# Side-chain replacements in a minibinder against a Lactiplantibacillus DUF4375 protein

The target was a DUF4375 domain-containing protein from Lactiplantibacillus.

Target sequence: MDLYSSERERMFSMKLDDLVDPFVNAEDGMVYYYRRSTDEIVVLVNDQFADDDSNDKLAEAIDDNRDDYVSFPTEIDIHDYQIMRDYVDQVADDRQRERLEQAISGRGAFRRFRSTIEQLGLLEQWYDFEAQAYHDMAVEWCHENDVPYEE

Starting binder sequence: SILARALAVLERIGADLSDDDRAYLADELRRIADNGEEILRESPGLSRRTIERAAAFRAERAIRRYINFPQ

This is the structural model for those sequences.
């Protein structure tokens, strides 16, 4: 009788792509948690949206088991504008970078940025940069919080 | 539906936006709605109405950020 491993079923880890979703979908109306004991992501919705006490049970479970739950960052912590500025700072072409710097100055920065990126033909490059930023945040968060994941 | 709720917000507060701006935001709102449907599937204790309200709130913040940020 040959046994390859006795732990294979309990060693399953979440895919990194699944752990990135809370960063992409971050908002202040919900808080995402990773639950260590089940290797699952759960969502606690703000009471202002709830019609019943379904959130109360989850909130109590989190409060009663703080070591079993790790909160993901909220929208405030993600700093979406900083990702946009970081992209602009690394644009190699001076004329494109100068146009983008103007686009993100002042009110309406996100709207002008989107329009300018599209006009300059940089949309795919921006999406790749943004996606990489969220992946890097998720990886750093996992390491800081000892959350296992698979590539 | 979650998507109909989110798109209604765009109709209400994005009426003056160009067709290109509205198309961009509609894609963003579709992603918000898809996330809401996933939450409902994975969290059977949450009501659809709760997630629809949260998605509408998120949609409004996304549209206003697009138009006005930084303030």
């Amino acid at each position: 009788m040959d046994l390859y491993s006795s732990e294979r079923e309990r060693m399953f880890s979440m895919k990194l792509d699944d752990l990135v979703d809370p960063f992409v979908n971050a908002e202040d109306g919900m808080v995402y948690y990773y639950r260590r004991s089940t290797d699952e992501i759960v969502v606690l919705v703000n009471d202002q949206f709830a019609d019943d006490d379904s959130n109360d049970k989850l909130a109590e479970a989190i409060d009663d088991n703080r070591d079993d739950y790790v909160s993901f960052p909220t929208e405030i912590d993600i700093h979406d504008y900083q990702i946009m500025r970081d992209y602009v700072d690394q644009v190699a072409d001076d004329r494109q970078r100068e146009r983008l710097e103007q686009a993100i100055s002042g009110r309406g920065a996100f709207r002008r940025f989107r329009s300018t990126i599209e006009q300059l033909g940089l949309l795919e490059q921006w999406y790749d940069f943004e996606a990489q930023a969220y992946h890097d945040m998720a990886v750093e968060w996992c390491h800081e919080n000892d959350v296992p994941y698979e590539e | 539906s979650i998507l109909a709720r989110a798109l209604a917000v765009l109709e209400r507060i994005g009426a003056d936006l160009s067709d290109d701006d509205r198309a961009y935001l509609a894609d963003e709102l579709r992603r918000i709605a898809d996330n809401g449907e996933e939450i409902l599937r994975e969290s059977p204790g949450l009501s659809r109405r709760t997630i629809e309200r949260a998605a509408a709130f998120r949609a409004e913040r996304a549209i206003r950020r697009y138009i006005n940020f930084p303030q």

All structures and binding changes were computed, and none was checked by experiment.

## Helix contacts with target Arg114 and the Glu27–Asp28 loop

Y24F was compared with the starting binder, and the predicted advantage went to the start. Tyr24, in binder helix 2, had rested against target Arg114. The mutant, which lacked only the ring hydroxyl, could not be placed reliably, so its contacts offered no explanation.

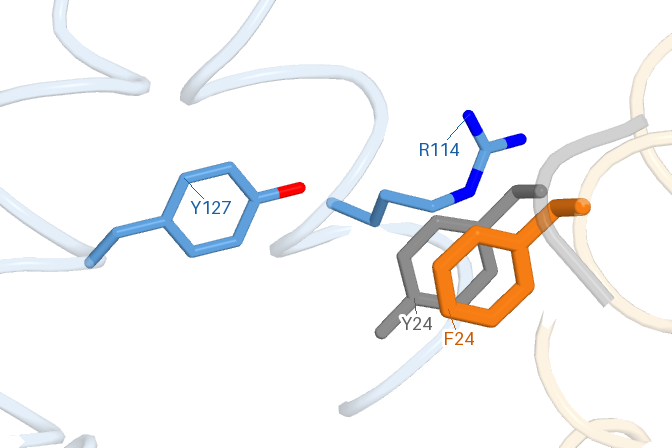
Y24F is shown with the old side chain in gray, the new one in orange, and target Arg114 and Tyr127 in blue. Here and below, any dashes link polar atoms that lie close in one sampled model; only those that persist from model to model count as bonds in the text.

Binding was modelled for R58Q, which helped, and this mutant became the incumbent. In binder helix 3, Arg58 had hydrogen-bonded to target Asn25 and touched Glu27. Glutamine kept only the Glu27 contact, while binder Asp20 gained a salt bridge to target Arg114 but approached the like-charged Glu118. A shorter, neutral side chain may have fitted better beside the target loop.

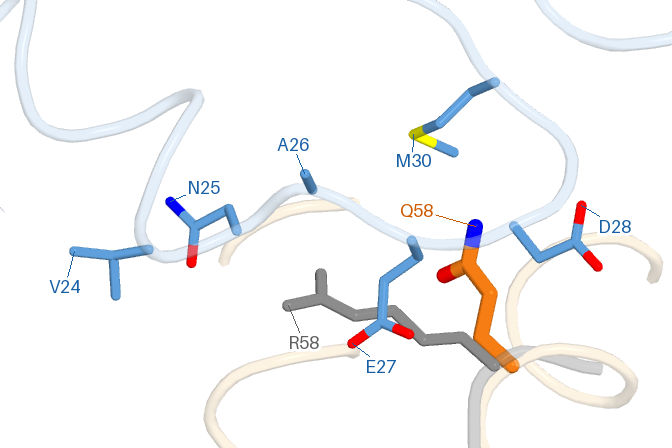
R58Q is shown with target Asn25, Glu27 and Asp28.

The R61Q replacement greatly increased predicted affinity and was carried forward. Glutamine at this helix 3 position still lay against target Asp28 but gave up arginine's salt bridge to it. Binder Gln58 gained a hydrogen bond to the target Asp28 backbone, and binder Asn68 gained one to target Arg107. These may have outweighed the lost charge pairs, which included those of binder Asp20 and Arg65 with target Arg114 and Asp80, respectively.

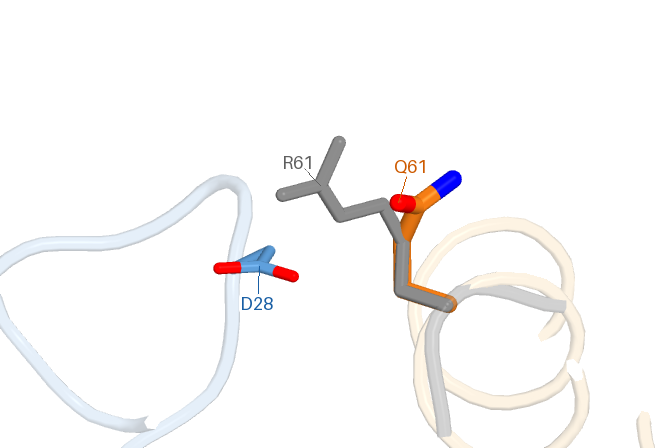
R61Q is shown beside target Asp28.

Between I32H and the incumbent, now R58Q+R61Q, the prediction favored the incumbent. Ile32 in binder helix 2 had leaned on target Glu27, and histidine kept that contact while adding a hydrogen bond. The bond perhaps did not repay the cost of taking a polar ring out of water.

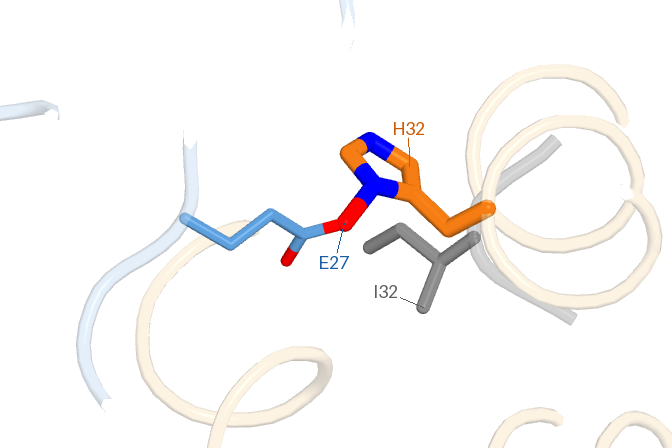
I32H is shown beside target Glu27.

## The target helices bearing Arg111 and Asn25

Y66E was predicted to hurt binding severely. Tyr66 in binder helix 3 had contacted target Phe110 and Arg111 and hydrogen-bonded to Arg114. Glutamate instead engaged target Gly108 and the Arg111 backbone, and binder Asp21 lost its salt bridge to target Arg114. Despite the nearby arginines, a negative charge appeared to be a poor substitute for aromatic packing.

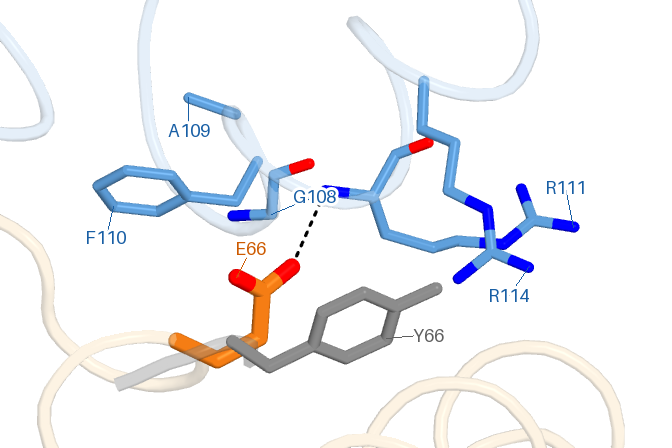
Y66E is shown with target Gly108, Phe110, Arg111 and Arg114.

Within binder helix 2, N35H sharply decreased computed affinity. Like asparagine, histidine touched target Asn25 and hydrogen-bonded to Tyr32, and it also pressed against that tyrosine. Binder Ile32 lost contact with target Glu27. The ring may have been too bulky, although these modest changes did not account for so large a drop.

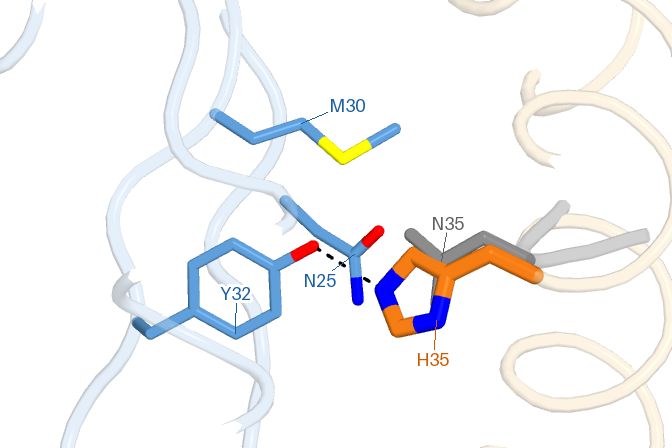
N35H is shown with target Asn25, Met30 and Tyr32.

Against the incumbent, D21N was at a large predicted disadvantage. Asp21 in binder helix 2 had formed salt bridges with target Arg111 and Arg114, and the mutant yielded no trustworthy model of the complex. Because asparagine is similar in size but neutral, the charge was probably what mattered.

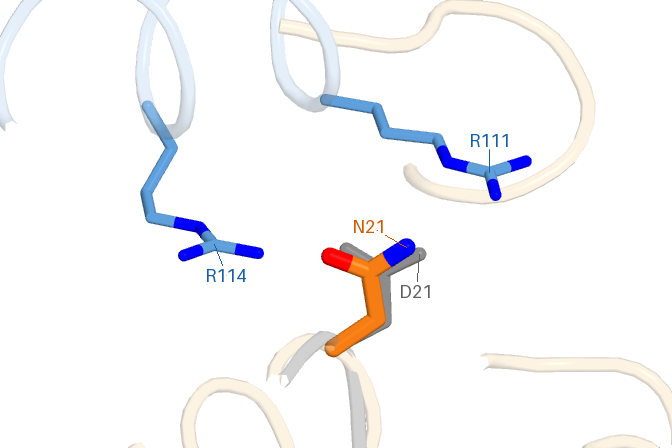
D21N is overlaid on the earlier design's pose, with target Arg111 and Arg114.

## The target loops around Phe49

Binding was modelled for the reversion Q58R, which hurt it badly. Arginine formed a salt bridge with target Glu27 but lost glutamine's hydrogen bond to the Asp28 backbone. Binder Ile32, Phe57 and Phe69 also parted from target Glu27, Asp28 and Asp77, respectively. Both comparisons at position 58 thus favored glutamine, suggesting that fit mattered more there than opposite charge.

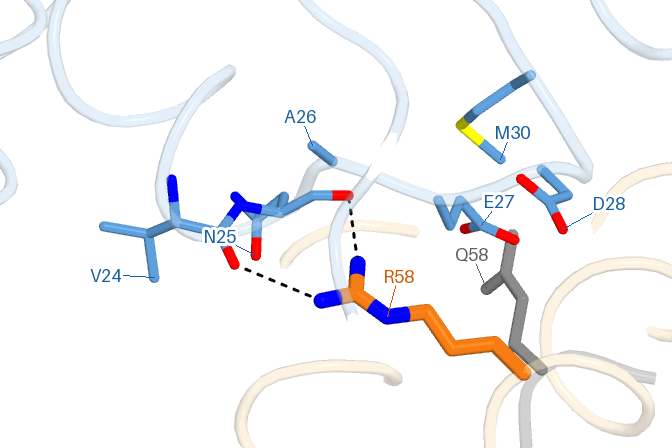
Q58R is shown with target Asn25, Glu27 and Asp28.

In the binder loop between helices 2 and 3, S47G greatly reduced predicted affinity. Ser47 had hydrogen-bonded to target Asp51, and the mutant's binding mode was uncertain. Glycine removes the hydroxyl and frees the backbone, either of which could have unsettled this loop.

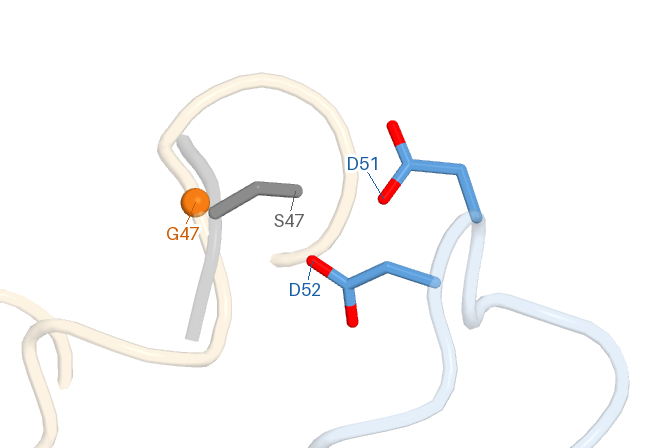
S47G is overlaid on the earlier design's pose, with target Asp51 and Asp52.

A54V versus the incumbent was a predicted tie, and alanine was retained. Both side chains reached only target Phe49 from binder helix 3. Packing elsewhere was gained and lost, with no evident net benefit.

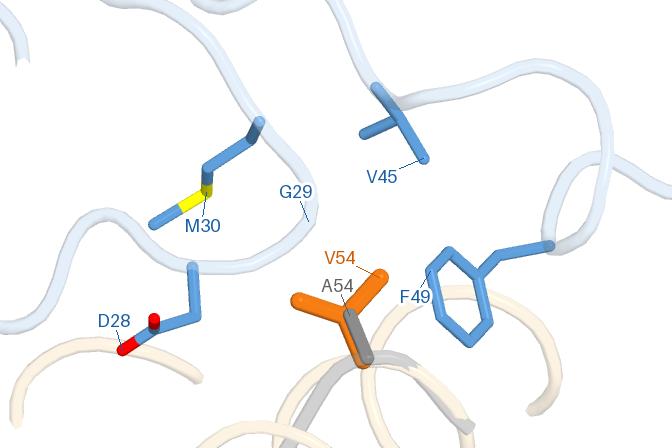
A54V is shown with target Gly29, Met30, Val45 and Phe49.

Modelling of F57L indicated much weaker binding. Phe57 in binder helix 3 had lain against target Asp28 and Phe49, whereas the mutant had no dependable placement. Leucine is also hydrophobic, so the size or flat face of the ring was probably important.

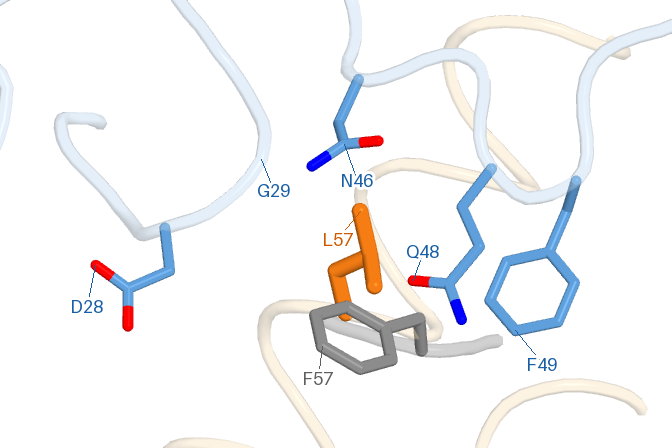
F57L is shown with target Asp28, Gly29 and Phe49.

Near the start of binder helix 3, T50V steeply lowered expected affinity. Thr50 had contacted target Phe49 and Ala50 and hydrogen-bonded to Asp51, but no reliable complex emerged with valine. The two side chains have nearly the same shape, which pointed to the missing hydroxyl as the likely cause.

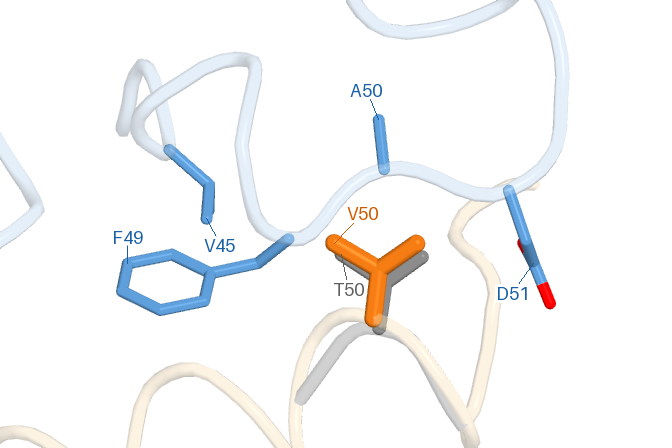
T50V is overlaid on the earlier design's pose, with target Phe49, Ala50 and Asp51.

A54L held the predicted advantage over the incumbent and was carried forward. Where alanine had touched only target Phe49, leucine also reached Gly29, Met30 and Val45. Binder Phe57 gained contact with target Gly29, and binder Arg65 formed a salt bridge with target Glu27. Leucine apparently filled a hydrophobic recess that alanine and valine were too short to span.

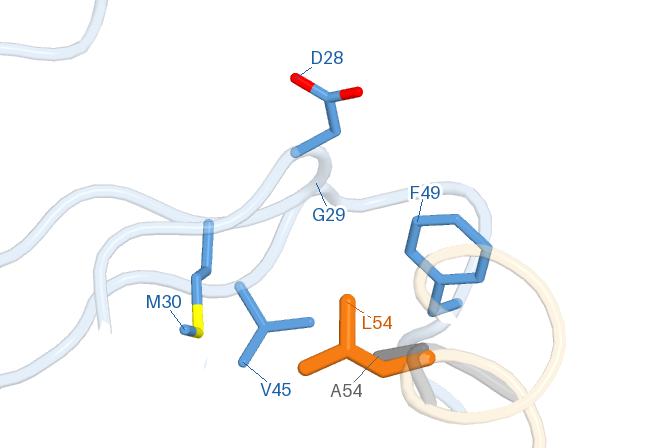
A54L is shown with target Gly29, Met30, Val45 and Phe49.

## The surroundings of target Arg114 and Phe49

Binding was computed for D20K, which neither helped nor hurt and was not kept. In binder helix 2, aspartate had only grazed target Arg114, and lysine only grazed Glu118. That marginal position may explain why charge reversal was tolerated, even though binder Asp21 lost its salt bridge and Tyr66 its hydrogen bond to target Arg114.

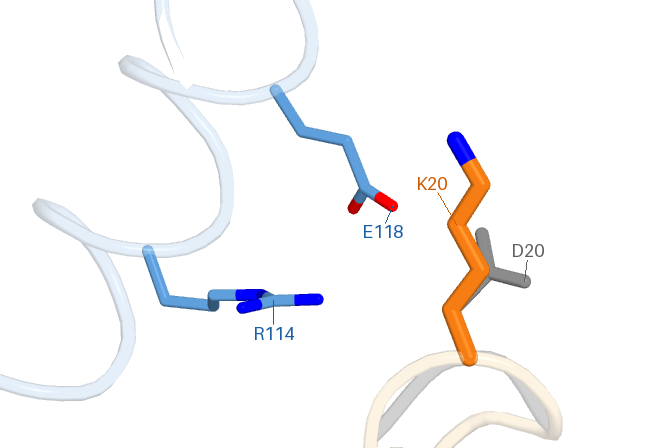
D20K is shown with target Arg114 and Glu118.

The F57M replacement greatly decreased predicted affinity. Binder Phe57 had by then been covering target Asp28, Gly29 and Phe49, and the methionine mutant could not be positioned with confidence. As with leucine, a nonpolar chain seemed unable to stand in for the rigid ring.

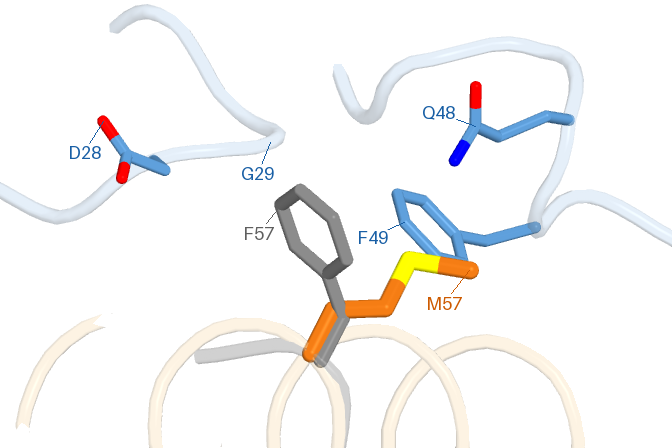
F57M is overlaid on the earlier design's pose, with target Asp28, Gly29 and Phe49.

Y24F, retested on the current incumbent, gave a predicted tie, and tyrosine stayed. Either ring rested against target Arg114. The hydroxyl therefore seemed dispensable in this background, and the contacts did not reveal why the starting binder had responded differently.

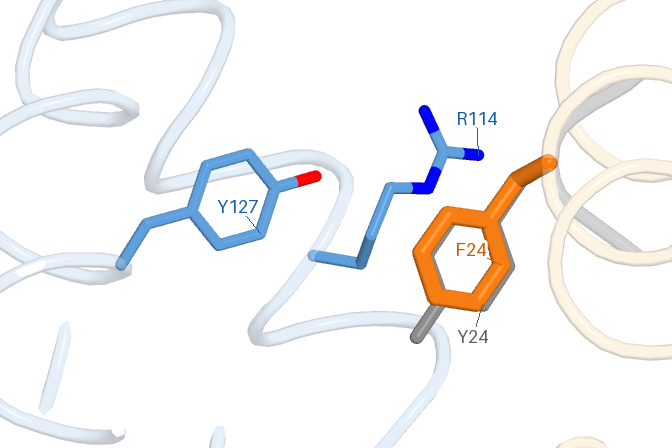
Y24F is shown with target Arg114 and Tyr127.

Modelled binding was about the same for R53N, which was not adopted. Arg53 in binder helix 3 had lain against target Phe49 and hydrogen-bonded to the backbone of Gln48 and Phe49, whereas asparagine scarcely reached Phe49. Binder Arg31 may have compensated through a new salt bridge to target Glu27 and a hydrogen bond to the target Val24 backbone.

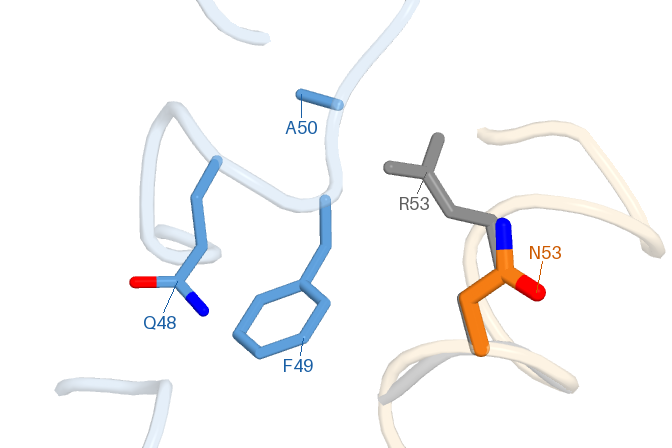
R53N is shown with target Gln48, Phe49 and Ala50.

## The whole interface

The best design was A54L+R58Q+R61Q. Its interface was modelled with confidence, and its predicted binding was far better than that of the start.

Final binder sequence: SILARALAVLERIGADLSDDDRAYLADELRRIADNGEEILRESPGLSRRTIERLAAFQAEQAIRRYINFPQ

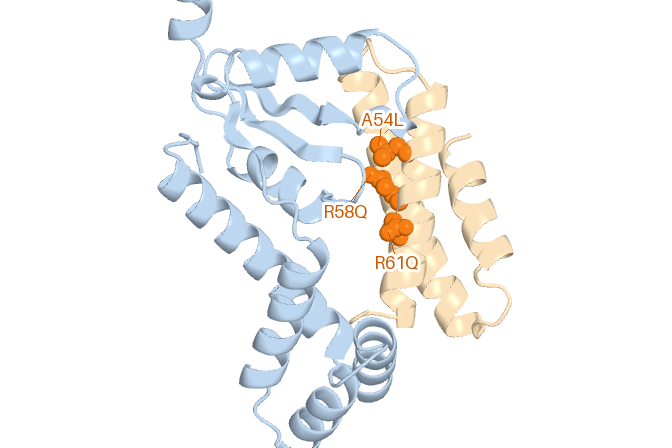
The final complex is shown with the target in pale blue, the binder in pale orange, and the A54L+R58Q+R61Q side chains as orange spheres.

Around target Phe49, the predictions favored a binder with an aromatic ring at position 57 and leucine at 54, long enough to reach target Met30 and Val45. They also favored the hydroxyls of binder Ser47 and Thr50 facing target Asp51. Beside the target's acidic Glu27–Asp28 loop, neutral glutamine was preferred to arginine at binder positions 58 and 61. At target Arg111 and Arg114, the preferred partners were the negative charge of binder Asp21 and the ring of Tyr66.

The predictions argued against histidine at binder positions 32 and 35, leucine or methionine at 57, glutamate at 66, neutralizing position 21, and removing the hydroxyl at 47 or 50. In the best design, D20K, Y24F and R53N were each tolerated but brought no predicted gain.